Designing an Antibody Against the Helical Face of a Bacterial HPt Domain

The target was an HPt domain-containing protein from bacteria, a small protein built largely of helices. Its chosen face poses a mixed chemical problem: greasy patches lie among acidic and basic side chains, so a binder must bury nonpolar surface while answering charges of both signs. The binder was an antibody Fv, a heavy and a light variable domain, each numbered sequentially from its own first residue. Every structure and outcome described here is a computer prediction; nothing was measured in an assay.

Target sequence: MTIVYEIDKELEEIVPAFMNARNKDIELLKNFFAEKNYEEIRSIGHKVKGTAGSYEFMGLSEIGGKMEKAATDHDDASLEKLIVEYEDHVSQIQIKYI

Starting design, heavy and light chains: VH: QVQLQESGPGLVKPSETLSLTCTVSGGPLISKFIYLTWIRQSPGKGLEWIGHIDSSGNTYYNPSLKSRLTISIDTSKTQFSLKLSSVTAADTAIYYCVRGTEFFEFDIWGQGTMVTVSS VL: DIQMTQSPSSLSASVGDRVTITCQASQDIGTNLNWYQQKPGKAPKLLIYDRYYLETGVPSRFSGSGSGTDFTFTISSLQPEDIATYFCQHFSTDSSAFGGGTKVEIK

This is the structural model for those sequences.
Amino acid sequence: MTIVYEIDKELEEIVPAFMNARNKDIELLKNFFAEKNYEEIRSIGHKVKGTAGSYEFMGLSEIGGKMEKAATDHDDASLEKLIVEYEDHVSQIQIKYI
Amino acid sequence: QVQLQESGPGLVKPSETLSLTCTVSGGPLISKFIYLTWIRQSPGKGLEWIGHIDSSGNTYYNPSLKSRLTISIDTSKTQFSLKLSSVTAADTAIYYCVRGTEFFEFDIWGQGTMVTVSS
Amino acid sequence: DIQMTQSPSSLSASVGDRVTITCQASQDIGTNLNWYQQKPGKAPKLLIYDRYYLETGVPSRFSGSGSGTDFTFTISSLQPEDIATYFCQHFSTDSSAFGGGTKVEIK
């Protein structure tokens, strides 16, 4: 299954770096969750929420906000589910510049 | 790919205005979440952010330089520029034009141009 | 204004050594910190953005960590081609500041 984002062509210059960071976040989130490093998970969630929102990756922005909240609350059950959801989402993204 | 190239005089007399131009090629000059930036490097101060201009034309200047500084954009020539008035020897440096993204990571740098302030 | 204090100003290490460079911000900057490598006669080159993310083509021996005010840059196994000066950089929408740099040399 793919998740298609239609992204303003003006963003073509910055989206590759954004996507590179989001892909690397998958392993960072898994590792920080295993270590119970909630501050690092919160920080990633916050950045994902803000930057994905600005670039109109709204589904991804929502997952970032939920991870930020769950990390703030030390909610392991939610974090475990959200990190899986994040990985699935990011791995399915296809970008169409408009 | 996008390339930046500084141009301008390498020697400027004290009290005069330093004027540099950066030409952007291989991509658009103005793009959402792209910032066009001037940075300089001197032995005494290392790397120093001078200022930047965003896609809406808003300028943001280093407070230490703000009173002498103008950064502007010329879309018709695909250029942006730096003017620094009333220069002294302390303004002698390599000047870089640089492109940054919303995270202000400076991913594309010009090659730099040496500007010497000397009588 | 945010000041970046980078240390050490220089270091010498042997090939294969682990090298650590630190930056301290004068106030909490969250995660908004980048690392650059500069070789003599060249413009700085972005290595790491947003404290963690390696720029495309940057070797995995380079890494970054930290948040808030304290940030660390590490070369896990120093190579001869890593001789350079390294800079941290804080960023925001209306300002930026660089650390003073760390010159890395081979013994």

In the starting model, the heavy chain covered the target's Leu11, Ile14, Thr51 and Tyr55, chiefly with Phe33, Ile34, Thr101 and Phe103, while its Arg99 formed a salt bridge with target Glu13. The light chain worked the other side: Asp50 paired with target Lys47, Arg51 with target Glu40, and Tyr52 and Tyr53 lay over target Leu28, Phe32, Ala21, Lys24 and Asp25.

The first round made two neighboring replacements in the first heavy-chain loop, p.Ser31Val + p.Lys32Arg. The double variant should bind the target more tightly than the starting design. Ser31 had hydrogen-bonded to the backbone of target Glu10, and Lys32 had rested on target Leu11. Val31 kept only a packing contact with Glu10, whereas Arg32 packed there too, made a backbone hydrogen bond to it and formed a salt bridge with target Glu56. The new charge pairing may account for the gain, though the two replacements were not separated. Both were carried forward.

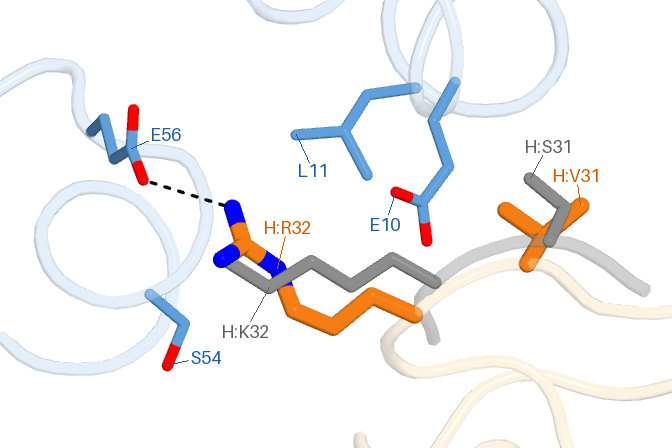
Heavy-chain p.Ser31Val + p.Lys32Arg, with the old side chains gray, the new ones orange and target residues Glu10, Leu11, Ser54 and Glu56 blue. Here and below, any dashes link polar atoms that lie close in one sampled model; the text goes by what most predictions agree on, which may be fewer bonds.

The second round joined heavy-chain p.Arg32Gly to light-chain p.Tyr52Lys, in the second light-chain loop. Given this pair, the variant was expected to fall far short of the running best in binding the target. Arg32 had held Glu10 and Glu56, and Tyr52 had packed on target Leu28 and Phe32. The model could not settle on a reliable placement for either new residue. Glycine has no side chain with which to answer an acid, a likely part of the loss, but lysine's share is unknown. The running best stood.

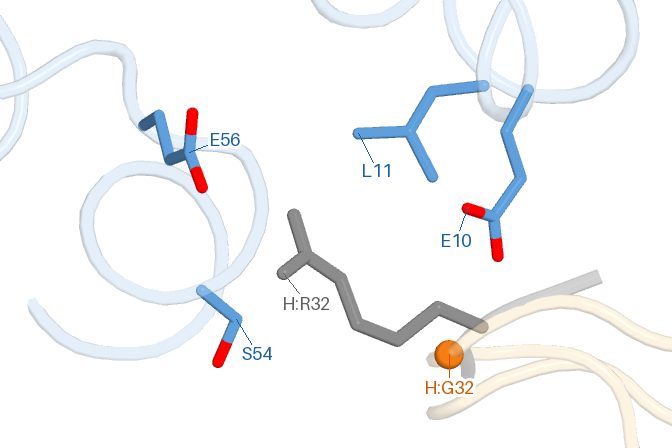
Heavy-chain p.Arg32Gly, laid onto the earlier design's pose, near target residues Glu10, Leu11, Ser54 and Glu56.

The third round tested p.Arg32Pro in the heavy chain alone. Per the model, this replacement probably lowers affinity for the target. Pro32 still packed on target Glu10 and Leu11, but the salt bridge with Glu56 and the backbone hydrogen bond to Glu10 were gone, and neighboring Val31 lost its contact with Glu10. An uncharged side chain cannot replace that ionic pairing, which plausibly explains the drop. Arg32 was retained.

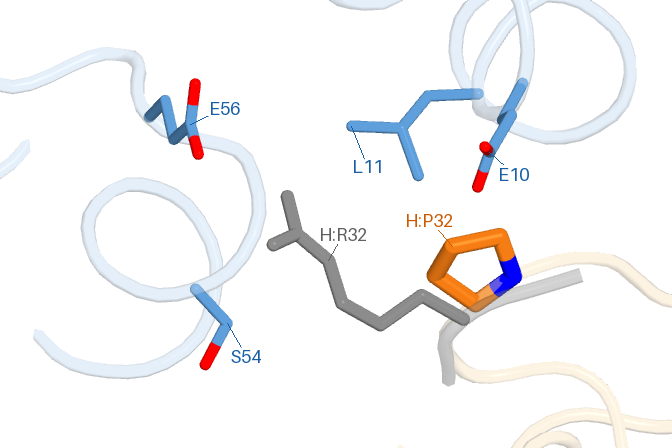
Heavy-chain p.Arg32Pro, beside target residues Glu10, Leu11, Ser54 and Glu56.

The fourth round tried heavy-chain p.Val31Pro + light-chain p.Tyr52Ile; binding to the target held about steady, per the model. Pro31 packed on target Glu10 much as Val31 had. Ile52 kept only a marginal contact with target Leu28 and lost Phe32, and nearby light-chain Tyr53 also let go of Leu28. The lost contacts apparently cost little, perhaps because both new side chains remained nonpolar. Neither replacement was carried forward.

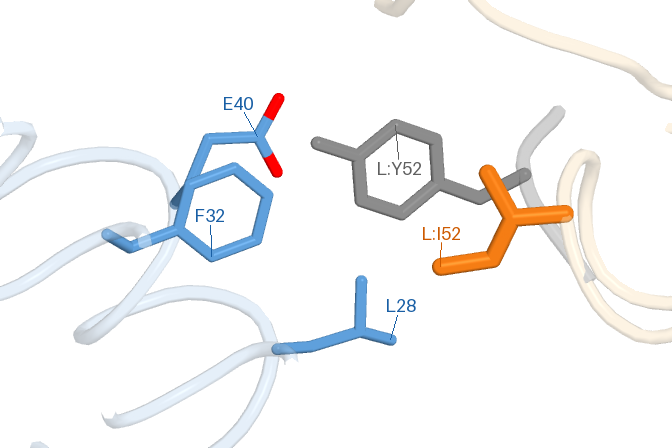
Light-chain p.Tyr52Ile, near target residues Leu28, Phe32 and Glu40.

The fifth round changed two light-chain loops, with p.Thr31Gln + p.Tyr53Ile. By the model's reckoning, this variant was a weaker binder than the running best. Gln31 gained packing on target Ser43, where Thr31 had made only slight contact. Tyr53 had hydrogen-bonded to target Asp25 and packed on it and Leu28; Ile53 packed on Ala21 and Lys24 instead. Isoleucine has no polar group to offer Asp25, a probable contributor to the loss. The running best was unchanged.

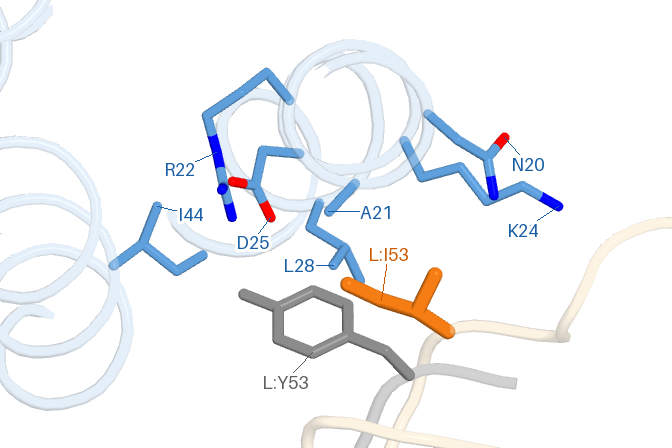
Light-chain p.Tyr53Ile, among target residues Asn20, Ala21, Arg22, Lys24, Asp25, Leu28 and Ile44.

The sixth round paired two replacements in the second light-chain loop, p.Asp50Glu + p.Tyr53Asn. Together they seemed, in the prediction, to diminish affinity. Glu50 moved its salt bridge from target Lys47 to Arg22, while still packing on Lys47. Asn53 packed only on Ala21, giving up Asp25 and Leu28. New contacts elsewhere, including a hydrogen bond from light-chain Tyr49 to target Asn20, did not compensate. Asparagine is polar but much smaller than tyrosine, which may be why it lost those partners. Both original residues stayed.

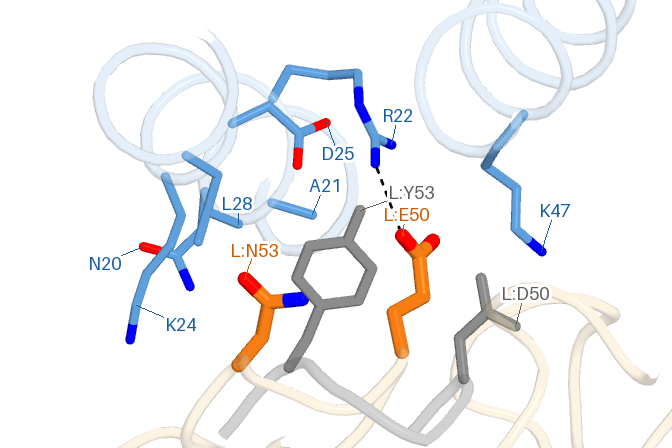
Light-chain p.Asp50Glu + p.Tyr53Asn, near target residues Asn20, Ala21, Arg22, Lys24, Asp25, Leu28 and Lys47.

The seventh round took light-chain p.Tyr52Ile by itself. The variant should bind the target about as well as the running best. Ile52 still packed on target Leu28 but no longer on Phe32. A nonpolar side chain appears to be sufficient here, even without the aromatic ring. With no predicted gain, Tyr52 was kept.

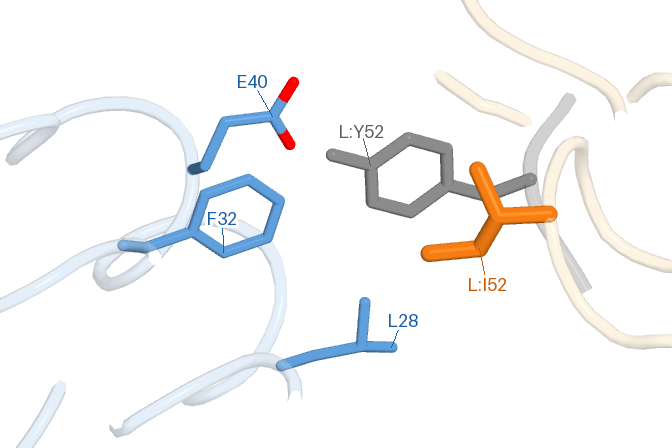
Light-chain p.Tyr52Ile on its own, with target residues Leu28, Phe32 and Glu40.

The eighth round placed a positive charge in the same loop with light-chain p.Leu54Arg. Given this replacement, the variant was expected to roughly equal the running best in binding the target. Leu54 had touched target Lys24 only lightly, and Arg54 sat near that lysine with the same charge. Some repulsion would be expected, but light-chain Tyr49 regained a hydrogen bond to target Asn20, which may have offset it. Leu54 was kept.

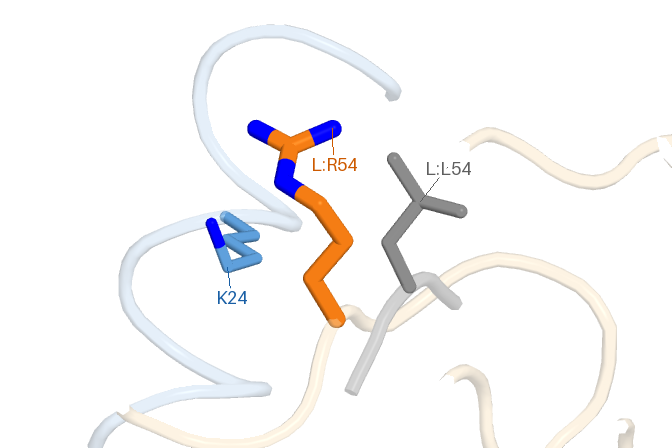
Light-chain p.Leu54Arg, close to target residue Lys24.

The ninth round returned to the first heavy-chain loop with p.Phe33Leu. Per the model, this replacement probably boosts affinity for the target. Phe33 had packed on target Leu11, Ile14, Ser54 and Tyr55; Leu33 kept all but Leu11. Next to it, Arg32 exchanged its backbone hydrogen bond to Glu10 for a side-chain hydrogen bond to the backbone of Ser54. The smaller nonpolar residue may have let its neighbor settle better. Leu33 joined the running best.

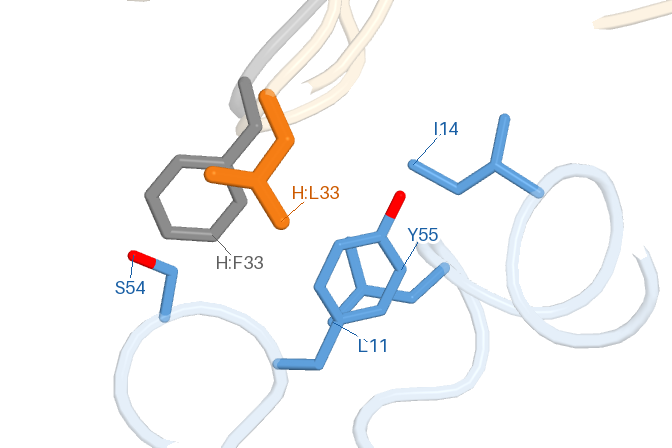
Heavy-chain p.Phe33Leu, against target residues Leu11, Ile14, Ser54 and Tyr55.

The tenth round tried light-chain p.Tyr53Leu; binding to the target dropped sharply, per the model. Tyr53 had packed on target Ala21, Lys24 and Asp25 and hydrogen-bonded to Asp25. No dependable position emerged for Leu53. Like isoleucine, leucine cannot form that hydrogen bond through its side chain, a reasonable suspect for the loss. Tyr53 remained.

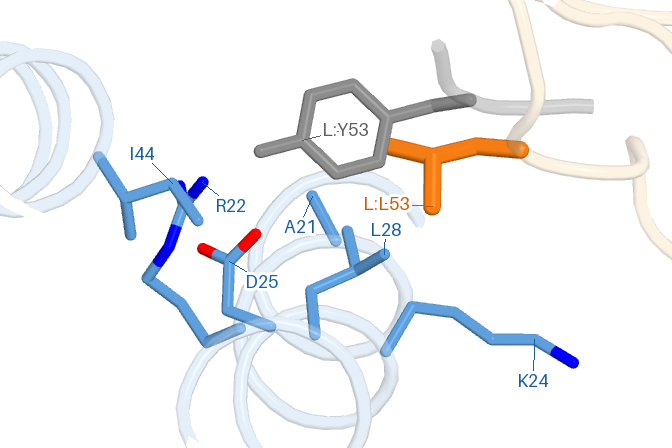
Light-chain p.Tyr53Leu, with target residues Ala21, Arg22, Lys24, Asp25, Leu28 and Ile44.

The eleventh round tested heavy-chain p.Arg32Thr. By the model's reckoning, the variant was a far weaker binder than the running best. Arg32 had packed on target Leu11, hydrogen-bonded to the backbone of Ser54 and bridged to Glu56. Thr32 only grazed Leu11. Threonine is polar but short and uncharged, so it probably could not stand in for arginine, which was kept.

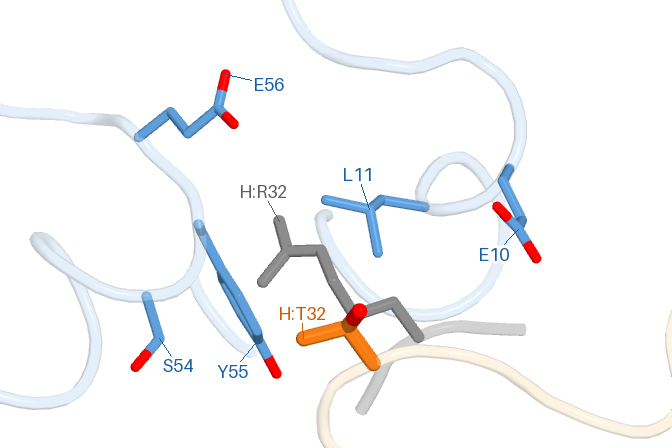
Heavy-chain p.Arg32Thr, near target residues Glu10, Leu11, Ser54, Tyr55 and Glu56.

The twelfth round put a nonpolar side chain at the same place, with heavy-chain p.Arg32Ile. The replacement seemed, in the prediction, to diminish affinity greatly. Ile32 made only faint contacts with target Glu10, Leu11 and Ile14, and heavy-chain Glu102 lost its packing on Thr51 and Tyr55. Greasy surface evidently did not make up for the missing charge. Arg32 again stayed.

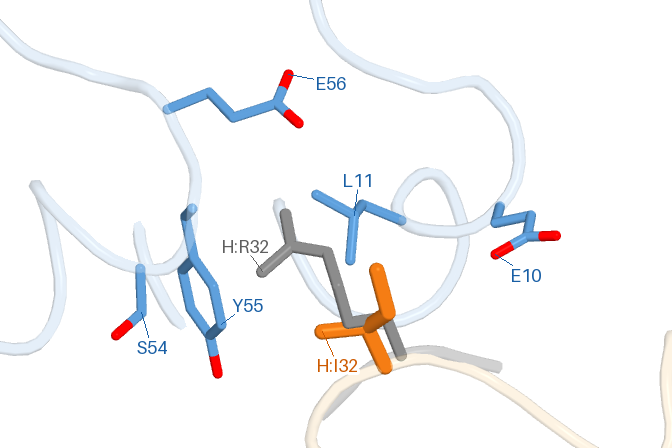
Heavy-chain p.Arg32Ile, beside target residues Glu10, Leu11, Ser54, Tyr55 and Glu56.

The thirteenth round made p.Asp107Val in the third heavy-chain loop. The variant should bind the target more tightly than the running best. Neither Asp107 nor Val107 held a steady target contact. Elsewhere, heavy-chain Leu33 regained target Leu11, Thr101 packed on Ile14 and Glu105 hydrogen-bonded to Tyr55, while Glu102 lost Thr51 and Tyr55. Any benefit was presumably indirect, and these contacts do not establish its cause. Val107 was carried forward.

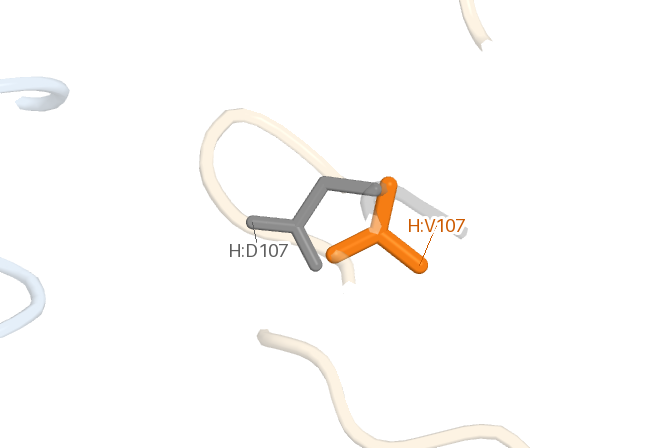
Heavy-chain p.Asp107Val, with no target residue close enough to be drawn.

The fourteenth round combined two light-chain replacements, p.Asn32Ser + p.Tyr49Met. Given the pair, the variant was expected to do about as well as the running best in binding the target. Asn32 had only brushed target Lys47, and Tyr49 had packed on Ala21; neither new residue held a steady contact. Heavy-chain Glu105 traded its hydrogen bond with Tyr55 for a salt bridge with Arg22, which may have balanced the losses. The running best was left as it was.

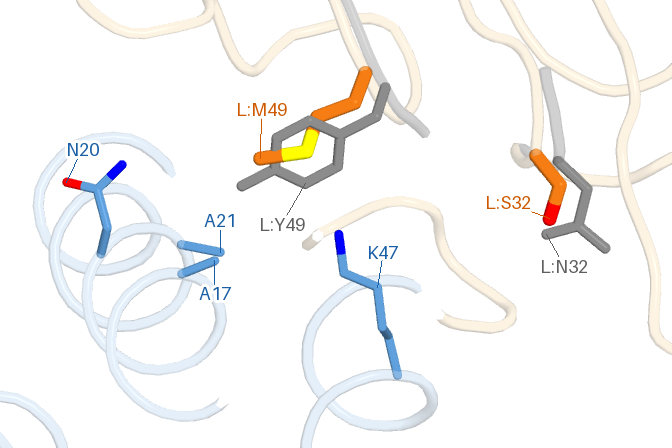
Light-chain p.Asn32Ser + p.Tyr49Met, near target residues Ala17, Asn20, Ala21 and Lys47.

The fifteenth round made two heavy-chain replacements away from the target, p.Leu29Ile + p.Tyr35Leu. Per the model, the pair probably boosts affinity for the target. None of the old or new residues touched the target steadily. Heavy-chain Phe103 gained packing on Ser54 and Tyr55, and Glu105 on Tyr55, while Leu33 lost Leu11. The effect may have passed through the loops, but the contacts cannot confirm this or divide the credit. Both replacements were kept.

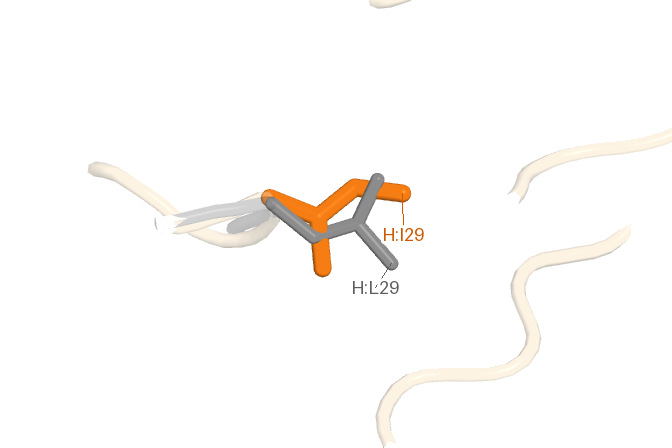
Heavy-chain p.Leu29Ile, with no target residue close enough to be drawn.

This last variant was the overall best, predicted to bind far better than the starting design. It carried heavy-chain p.Leu29Ile, p.Ser31Val, p.Lys32Arg, p.Phe33Leu, p.Tyr35Leu and p.Asp107Val, with the light chain unchanged.

Best design, heavy and light chains: VH: QVQLQESGPGLVKPSETLSLTCTVSGGPIIVRLILLTWIRQSPGKGLEWIGHIDSSGNTYYNPSLKSRLTISIDTSKTQFSLKLSSVTAADTAIYYCVRGTEFFEFVIWGQGTMVTVSS VL: DIQMTQSPSSLSASVGDRVTITCQASQDIGTNLNWYQQKPGKAPKLLIYDRYYLETGVPSRFSGSGSGTDFTFTISSLQPEDIATYFCQHFSTDSSAFGGGTKVEIK

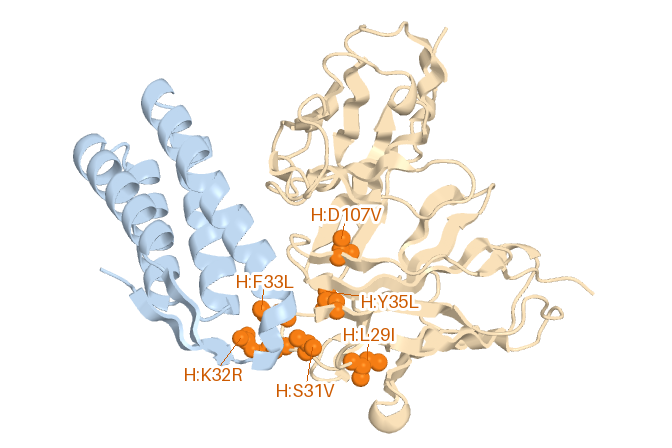
The whole final complex, with the target pale blue, the binder pale orange and the side chains that differ from the start shown as orange spheres.

For this target, the predictions favor a binder that matches charge at a few points and fills the space between them with nonpolar surface. Heavy-chain position 32 gave the clearest lesson: arginine, able to reach target Glu56, was favored, and proline, threonine and isoleucine each lost ground when tried alone. At position 33 a compact nonpolar leucine was preferred to phenylalanine against Ile14, Ser54 and Tyr55. Position 31 was more forgiving, since proline in place of valine, tested only in a pair, brought no clear change.

On the light chain, Tyr53 is best kept for its contacts with Asp25. Leucine alone was predicted to be very costly there, and isoleucine and asparagine appeared in weaker pairs. Position 52 tolerated isoleucine; lysine was tried only alongside the loss of Arg32, so its effect remains open. Asp50, facing Lys47, is a sensible residue to keep, though its exchange for glutamate was never isolated. Position 54 accepted arginine without evident benefit. Finally, heavy-chain positions 29, 35 and 107 show that residues without steady target contacts can still matter in the predictions, for reasons the contacts leave unsettled.